Mutating an antibody Fv against a REP-associated tyrosine transposase

The target was a REP-associated tyrosine transposase from Methylococcaceae, possibly a single domain of it: MTEYRQFYLPKAMWFFTVNLADRKNNHLLIDKIDVLRDAFRYVKQRKPFHIDAIVIMPDHLHAIWTLPSDDGDYSVRWNMLKGRFSRAI

The starting Fv, numbered sequentially along each chain, was: VH: EVQLLESGGGLVQPGGSLRLSCAASGFTLDEYGMAWVRQAPGKGLEWVSLLGEDSDRTYYADSVKGRFTISRDNSKNTLFLQMNRLRVEDTAVYFCVRSDVFLGHAFDLWGRGTLVTVSS VL: DIQMTQSPSTLSASVGDRVTMTCRASQTVSIFLAWYQQKPGKAPKLLIYQAYILQSGIPSRFSGSGSGTEFTLTISSLQPDDVATYYCQQAYSGYTFGLGTKVEIK

Structure prediction before any mutation:
């Protein structure tokens, strides 16, 4: 009984879908993929996390992250990422 | 200038060993998946091995599992393929390739290849 | 293992023709499908990734389509520089290449 609870210890794994505000004919993520890659690197260096999966589409992305158990703030990471990306484009 | 340069190919007898090297320049190779792809003379492409980004996870094609070892030295920005117990069917040009998770794991950067010939 | 079947094995067409080749996966690979061009004596070059996204620096006459198990590479107007062998590759589960389609000018 208690053993299966140990197998279900919370994983800090999160699924995200992130859309661009202007979706019509927007290829921004592909056009600026190098800027996007740099933004991810910037955030990972300062607030580590693991990218388990990512798919970059022209106007949105999907991602699965594993966050550290002692620092699971995905909102801060997305704010840093969006800010870095927006200032670089 | 972003590039990959393989070395260490040559002629070796069956049962022998070789170590291939791949020097990366213009980028830090531990931020990408890195792989080896081979092409036998006059044949198609065959994936051999992958070293995952952000981790020490390694993956091997069934045809080389247990005989080949992929590794890297981050201080030298260099990828390696240790090939043991070589067979005639391992004869191929071996390409070092970069895998980019942002491009759906596609191989967006290829070296020019190094020839490995396994023959008596 | 996911098997990748390319057809045709060889394709002959005239300069200016619309050329289409196909790649079929033995099970779904979603959109994790790439296309490569290889000329004799050279390394392959990435053309298309994620089934339909054109790699930077590749001419717009190349396009890709499909998802799941059926994929198509199209050259809208064949040029002499396009004579090559084209490989598809799935990256959904491991990595598997097709056997290639050789494109020739007749």

Every structure and every verdict on binding here came from computation, and none from experiment.

The first variant was heavy-chain F102->P/light-chain I31->T/light-chain I53->L. In the starting design, F102 in CDR-H3 lay against target I33, R37, F40, I54 and I56, while I31 in CDR-L1 touched target M57 and I53 in CDR-L2 touched target I30. The variant ranked far worse than the start and could not be placed reliably on the target. Losing an aromatic ring from so greasy a site was a plausible cause, though the mutations could not be separated.

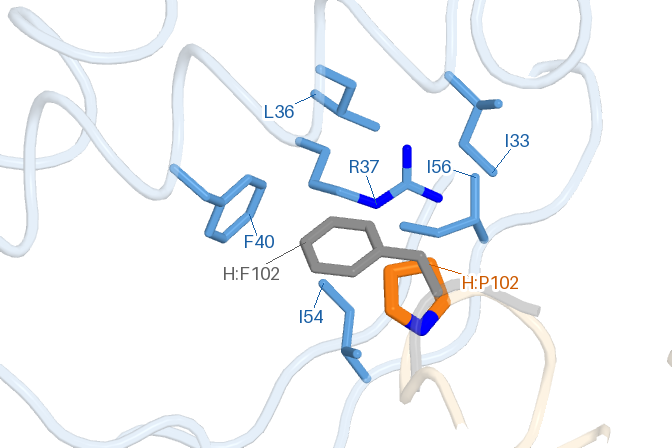
Heavy-chain F102->P laid onto the earlier pose near target I33, L36, R37, F40, I54 and I56, with the old side chain gray, the new one orange and the target blue. Throughout, dashed lines are the polar contacts of just the one model drawn; only those that persist from model to model count as bonds in the text.

In heavy-chain D100->E/light-chain I31->F/light-chain Y49->D, the old residues were an aspartate salt-bridged to target R37, the isoleucine on target M57, and a framework tyrosine grazing target I30 and I33. This combination was expected to hurt badly, and no convincing pose emerged. Glutamate kept the charge but perhaps not the geometry of the bridge, and the new light-chain aspartate may have sat poorly beside hydrophobic residues.

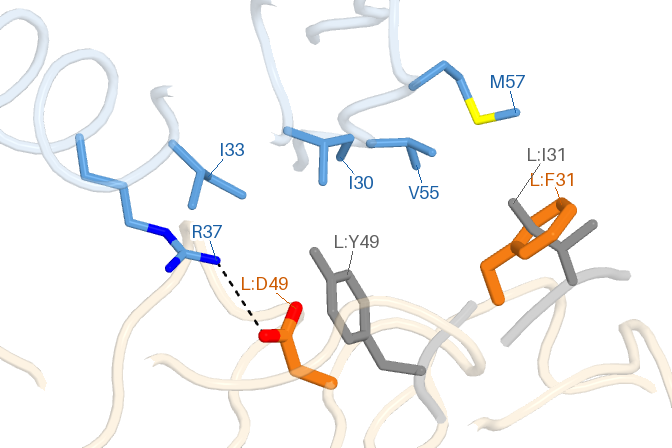
Light-chain I31->F/Y49->D with target I30, I33, R37, V55 and M57.

Heavy-chain E31->R/heavy-chain F102->E/light-chain I53->L changed a CDR-H1 glutamate that brushed target R41, along with the ring in the hydrophobic patch and the contact to target I30. It ranked far below the starting design, with its binding mode unresolved. Burying a carboxylate in place of the ring would be costly, and an arginine facing target R41 could have added repulsion.

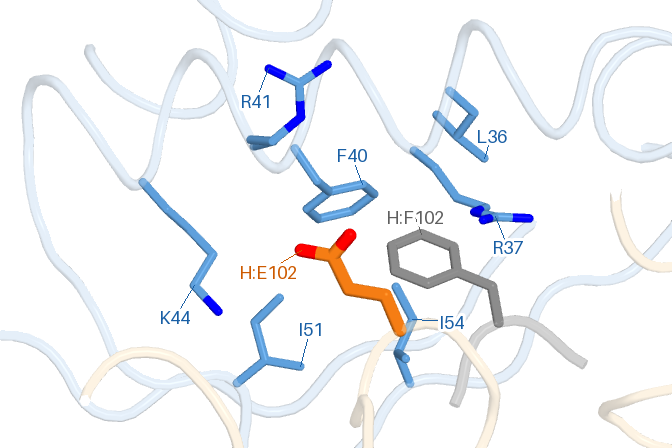
Heavy-chain F102->E with target L36, R37, F40, R41, K44, I51 and I54.

Next came heavy-chain D54->T/heavy-chain D100->G/light-chain I53->A. The aspartates had paired with target K44 and R37 respectively, and the isoleucine had rested on target I30. The ranking fell steeply, and the complex had no dependable pose. Giving up both salt bridges and trimming a hydrophobic contact probably removed too much at once.

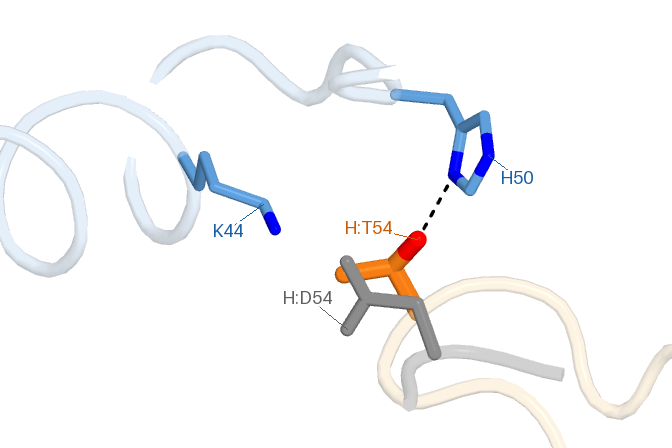
Heavy-chain D54->T with target K44 and H50.

Heavy-chain D54->L altered only the CDR-H2 aspartate that paired with target K44. It ranked about level with the start, which remained the running best. The leucine packed against target I51 and made a backbone hydrogen bond to target H50. Either these contacts made up for the salt bridge, or the bridge had been worth little.

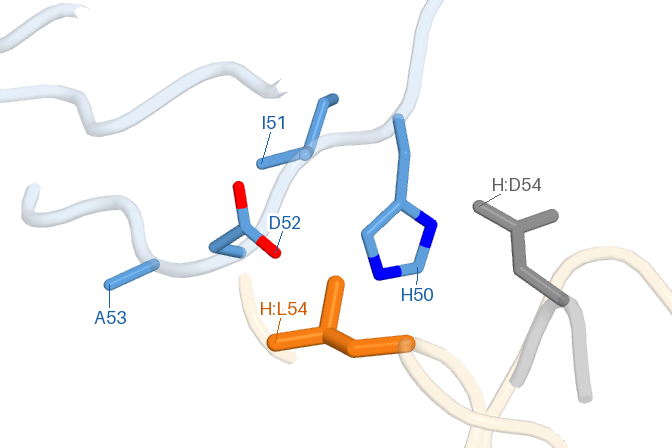
Heavy-chain D54->L, with the old binder laid onto the new pose, beside target H50, I51, D52 and A53.

Heavy-chain V101->L lengthened a CDR-H3 side chain that sat on target I54. This mutation was expected to help, and the variant became the running best. Leucine kept that contact and reached target I51, while the neighbouring heavy-chain F102 gained target L36. The extra carbon apparently filled spare room against the target's hydrophobic strands and may have seated the loop more snugly.

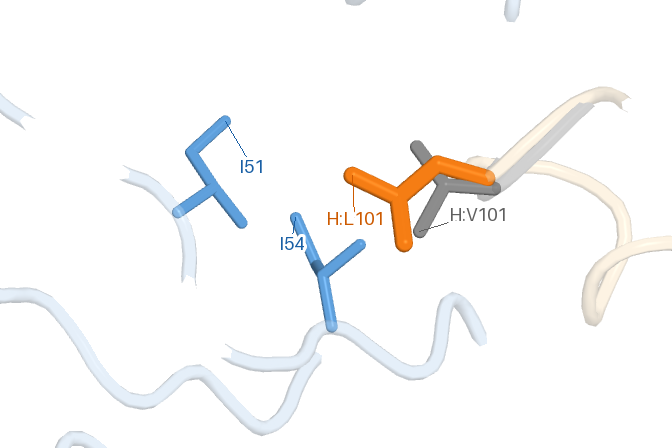
Heavy-chain V101->L with target I51 and I54.

On that background, heavy-chain T28->F replaced a CDR-H1 threonine that had no lasting contact with the target. The ranking hardly moved, and the mutation was set aside. The phenylalanine found no steady partner either. The salt bridge from heavy-chain D54 to target K44 reappeared in this model, without evident benefit.

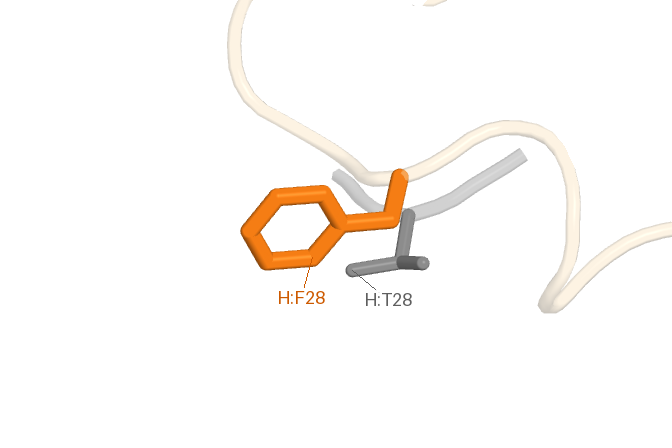
Heavy-chain T28->F, with no target residue near enough to draw.

Heavy-chain L103->F enlarged a CDR-H3 residue that only skimmed target I33 and R37. The variant ranked worse than the running best. The ring did pack on target I33, so the contacts alone did not explain the loss; a rigid aromatic may have fitted this edge of the site less comfortably than a flexible chain.

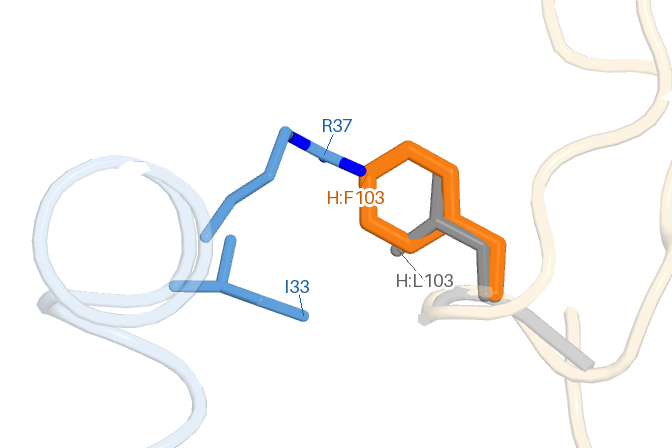
Heavy-chain L103->F with target I33 and R37.

Heavy-chain F102->R exchanged the ring that by now lay among target I33, L36, R37, F40, I54 and I56. It was expected to hurt severely, and no trustworthy pose remained. Here the damage could be assigned to position 102 alone. Arginine presumably brought charge into a hydrophobic site, next to the like-charged target R37, and could not replace the packing of the ring.

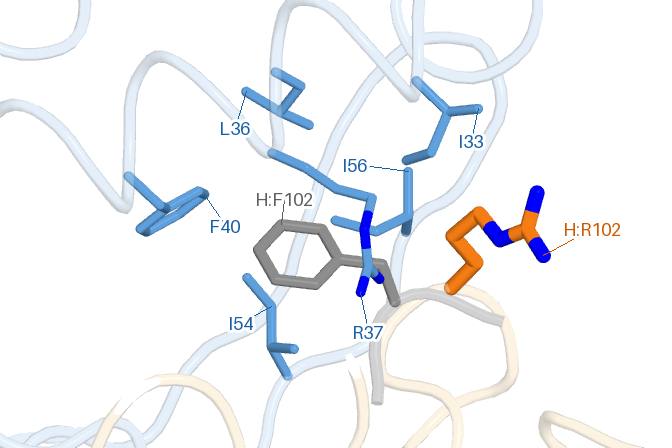
Heavy-chain F102->R with target I33, L36, R37, F40, I54 and I56.

Heavy-chain T28->F/heavy-chain L103->R/light-chain G94->E combined two positions that had no steady contact, T28 and the CDR-L3 glycine, with the leucine skimming target I33 and R37. The variant ranked better, and all three mutations passed into the running best. R103 packed on target I33 and formed a salt bridge with target D34, despite lying near the positive target R37. F28 just reached target R41, and E94 found no partner. Arginine's long stem and charged tip seemed suited to this border between nonpolar and polar surface, and T28->F alone had been neutral, but no variant isolated the source of the gain.

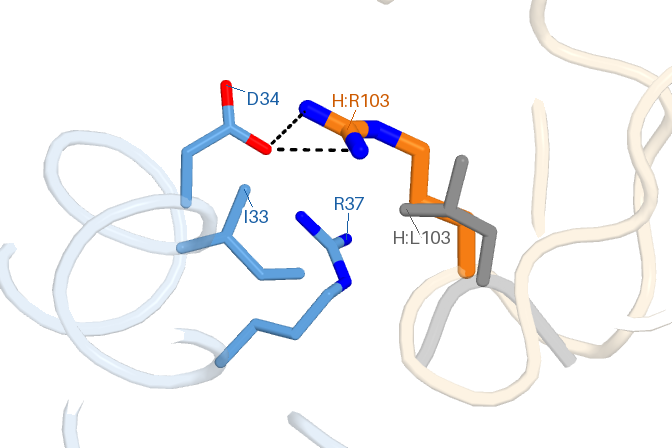
Heavy-chain L103->R with target I33, D34 and R37.

The next variant was heavy-chain F102->V/light-chain I31->Y/light-chain Q50->H. F102 filled the hydrophobic patch, I31 lightly touched target V55 and M57, and Q50 in CDR-L2 hydrogen-bonded to the backbone of target I56. It ranked far worse than the running best and lacked a credible docking arrangement. Valine, though hydrophobic, was probably too small to stand in for the ring, and histidine may have missed the backbone bond; their shares of the loss were unknown.

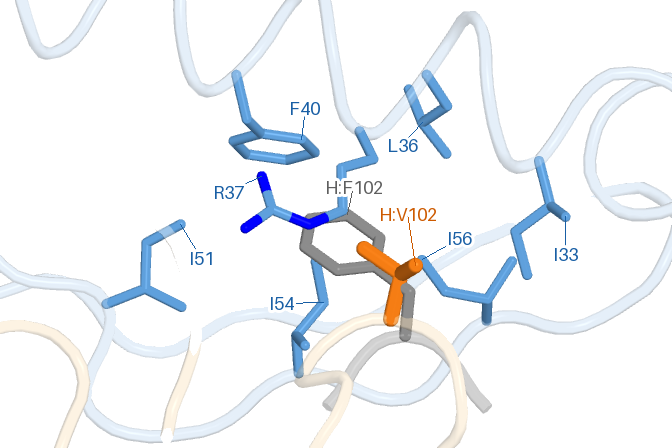
Heavy-chain F102->V with target I33, L36, R37, F40, I51, I54 and I56.

Heavy-chain F28->W/heavy-chain Y32->S/light-chain I53->V altered the ring grazing target R41, a CDR-H1 tyrosine that both packed on and hydrogen-bonded to target R37, and the isoleucine on target I30. Together these were expected to hurt. V53 still touched target I30, but neither W28 nor S32 held on to the target, and heavy-chain R98 now lay close to the like-charged target R37. Loss of the tyrosine around that arginine seemed the likeliest cause, although it was not tested alone.

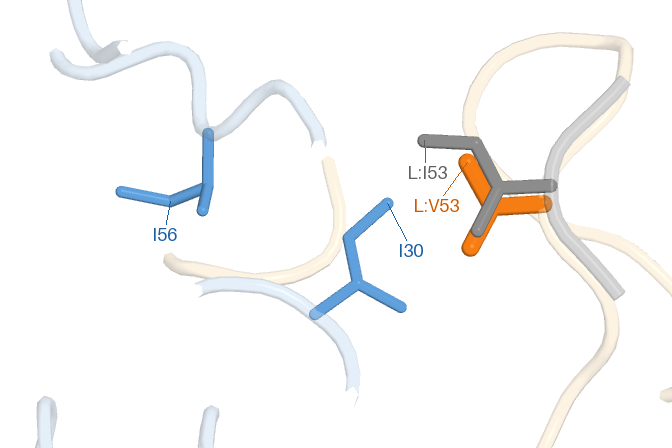
Light-chain I53->V with target I30 and I56.

Light-chain A91->N changed a CDR-L3 alanine with no steady target contact. It was expected to make little difference and was not kept. The asparagine also stayed clear of the target, and firmer packing of light-chain I31 on target M57 brought no clear advantage.

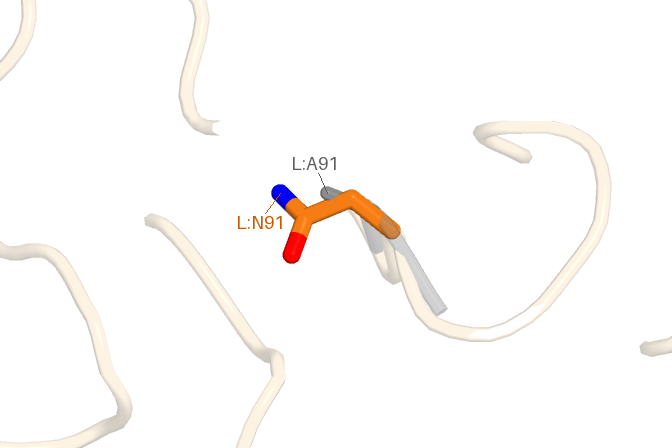
Light-chain A91->N, with no target residue within drawing range.

Light-chain Y49->I replaced the framework tyrosine at the fringe of target I30 and I33. This ranked worse than the running best. Isoleucine made no steady contact, which suggested that the tyrosine's reach mattered more than its light touch implied.

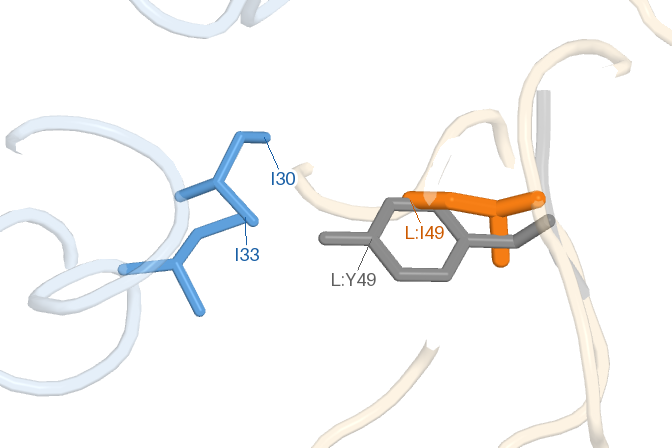
Light-chain Y49->I with target I30 and I33.

Light-chain Y49->L put a different aliphatic residue in place of the same tyrosine beside target I30 and I33. The variant ranked far worse, and leucine too lost touch with the target. Hydrophobicity alone was evidently insufficient, perhaps because the ring also braced the neighbouring loops. The contacts did not show why leucine fared worse than isoleucine.

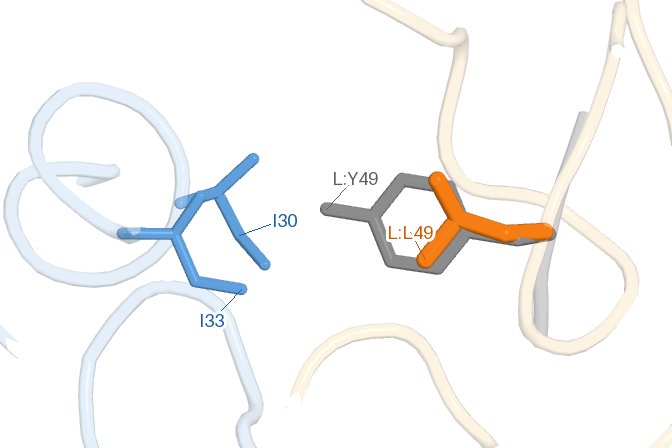
Light-chain Y49->L with target I30 and I33.

Heavy-chain L29->F changed a CDR-H1 leucine that made no regular contact with the target. It was expected to help and was carried into the running best. The phenylalanine did not engage the target either, but light-chain I31 packed on target M57, and heavy-chain R103 lost its salt bridge to target D34. These shifts did not readily account for the gain. This position usually points into the antibody, so the ring may have steadied CDR-H1 from within.

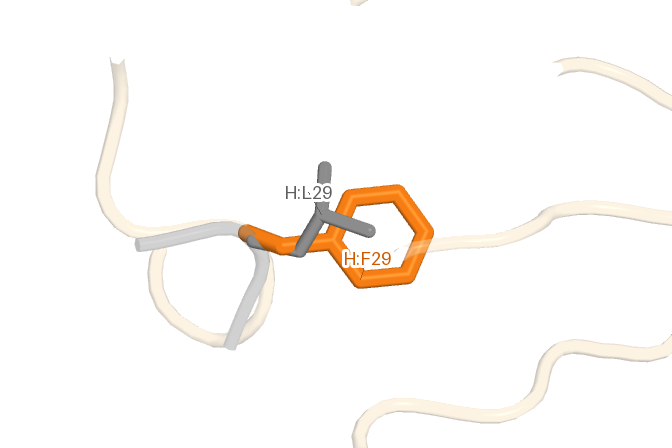
Heavy-chain L29->F, with no target residue close enough to show.

Heavy-chain S99->Q lengthened a CDR-H3 serine that had no stable contact with the target. It ranked worse and was dropped. Glutamine gained no target contact, so any explanation was indirect: a larger side chain may have crowded the base of the loop that carried heavy-chain D100, L101 and F102.

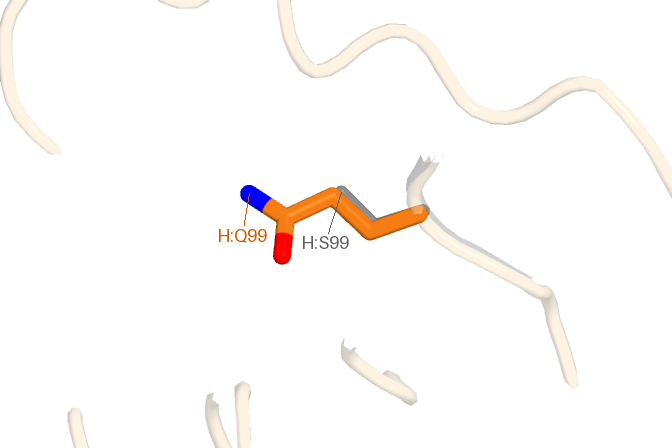
Heavy-chain S99->Q, with no target residue nearby to draw.

The best design overall carried heavy-chain T28->F/L29->F/V101->L/L103->R and light-chain G94->E. It ranked far better than the start, and its predicted interface was confident. Its sequence was: VH: EVQLLESGGGLVQPGGSLRLSCAASGFFFDEYGMAWVRQAPGKGLEWVSLLGEDSDRTYYADSVKGRFTISRDNSKNTLFLQMNRLRVEDTAVYFCVRSDLFRGHAFDLWGRGTLVTVSS VL: DIQMTQSPSTLSASVGDRVTMTCRASQTVSIFLAWYQQKPGKAPKLLIYQAYILQSGIPSRFSGSGSGTEFTLTISSLQPDDVATYYCQQAYSEYTFGLGTKVEIK

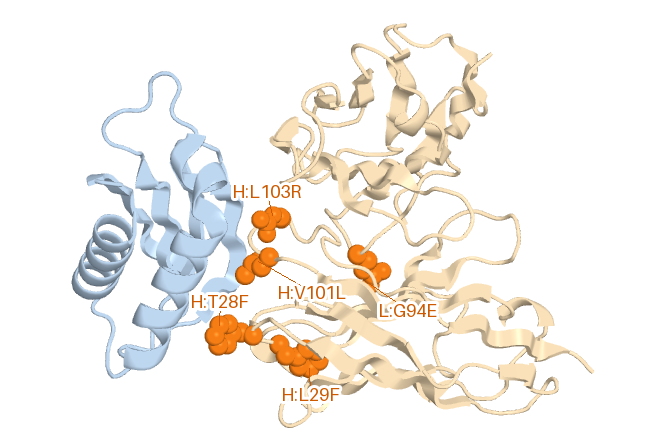
The whole final complex, with the target pale blue, the binder pale orange and the side chains that differ from the start as orange spheres.

Above all, the predictions favored covering the hydrophobic surface where the target's helix met its strands. Heavy-chain F102 supplied an aromatic ring against target I33, L36, R37, F40, I54 and I56, and leucine served better than valine at heavy-chain 101, spanning target I51 and I54. The light chain continued this cover with I53 on target I30, F32 on target V55, and I31 and Y52 on target M57, while light-chain Q50 bonded to the backbone of target I56.

Around that core, the favored design met the target's arginines with acids and aromatics: heavy-chain D100 and Y32 at target R37, and heavy-chain E31 and F28 at target R41. These contacts, like the light-chain ones above, were not individually shown to be necessary. Heavy-chain 103 accommodated a long, flexible arginine on target I33, and its bridge to target D34 appeared dispensable. So did the bridge from heavy-chain D54 to target K44, with D54 ending up against target H50. Behind the interface, the models preferred phenylalanine at heavy-chain 29 and a small residue at heavy-chain 99.

The predictions argued against giving up heavy-chain F102, since every variant that did so fared far worse, although only arginine was tried alone. They also disfavored aliphatic replacements for light-chain Y49, phenylalanine at heavy-chain 103, and combinations that stripped heavy-chain Y32 or D100 away from target R37.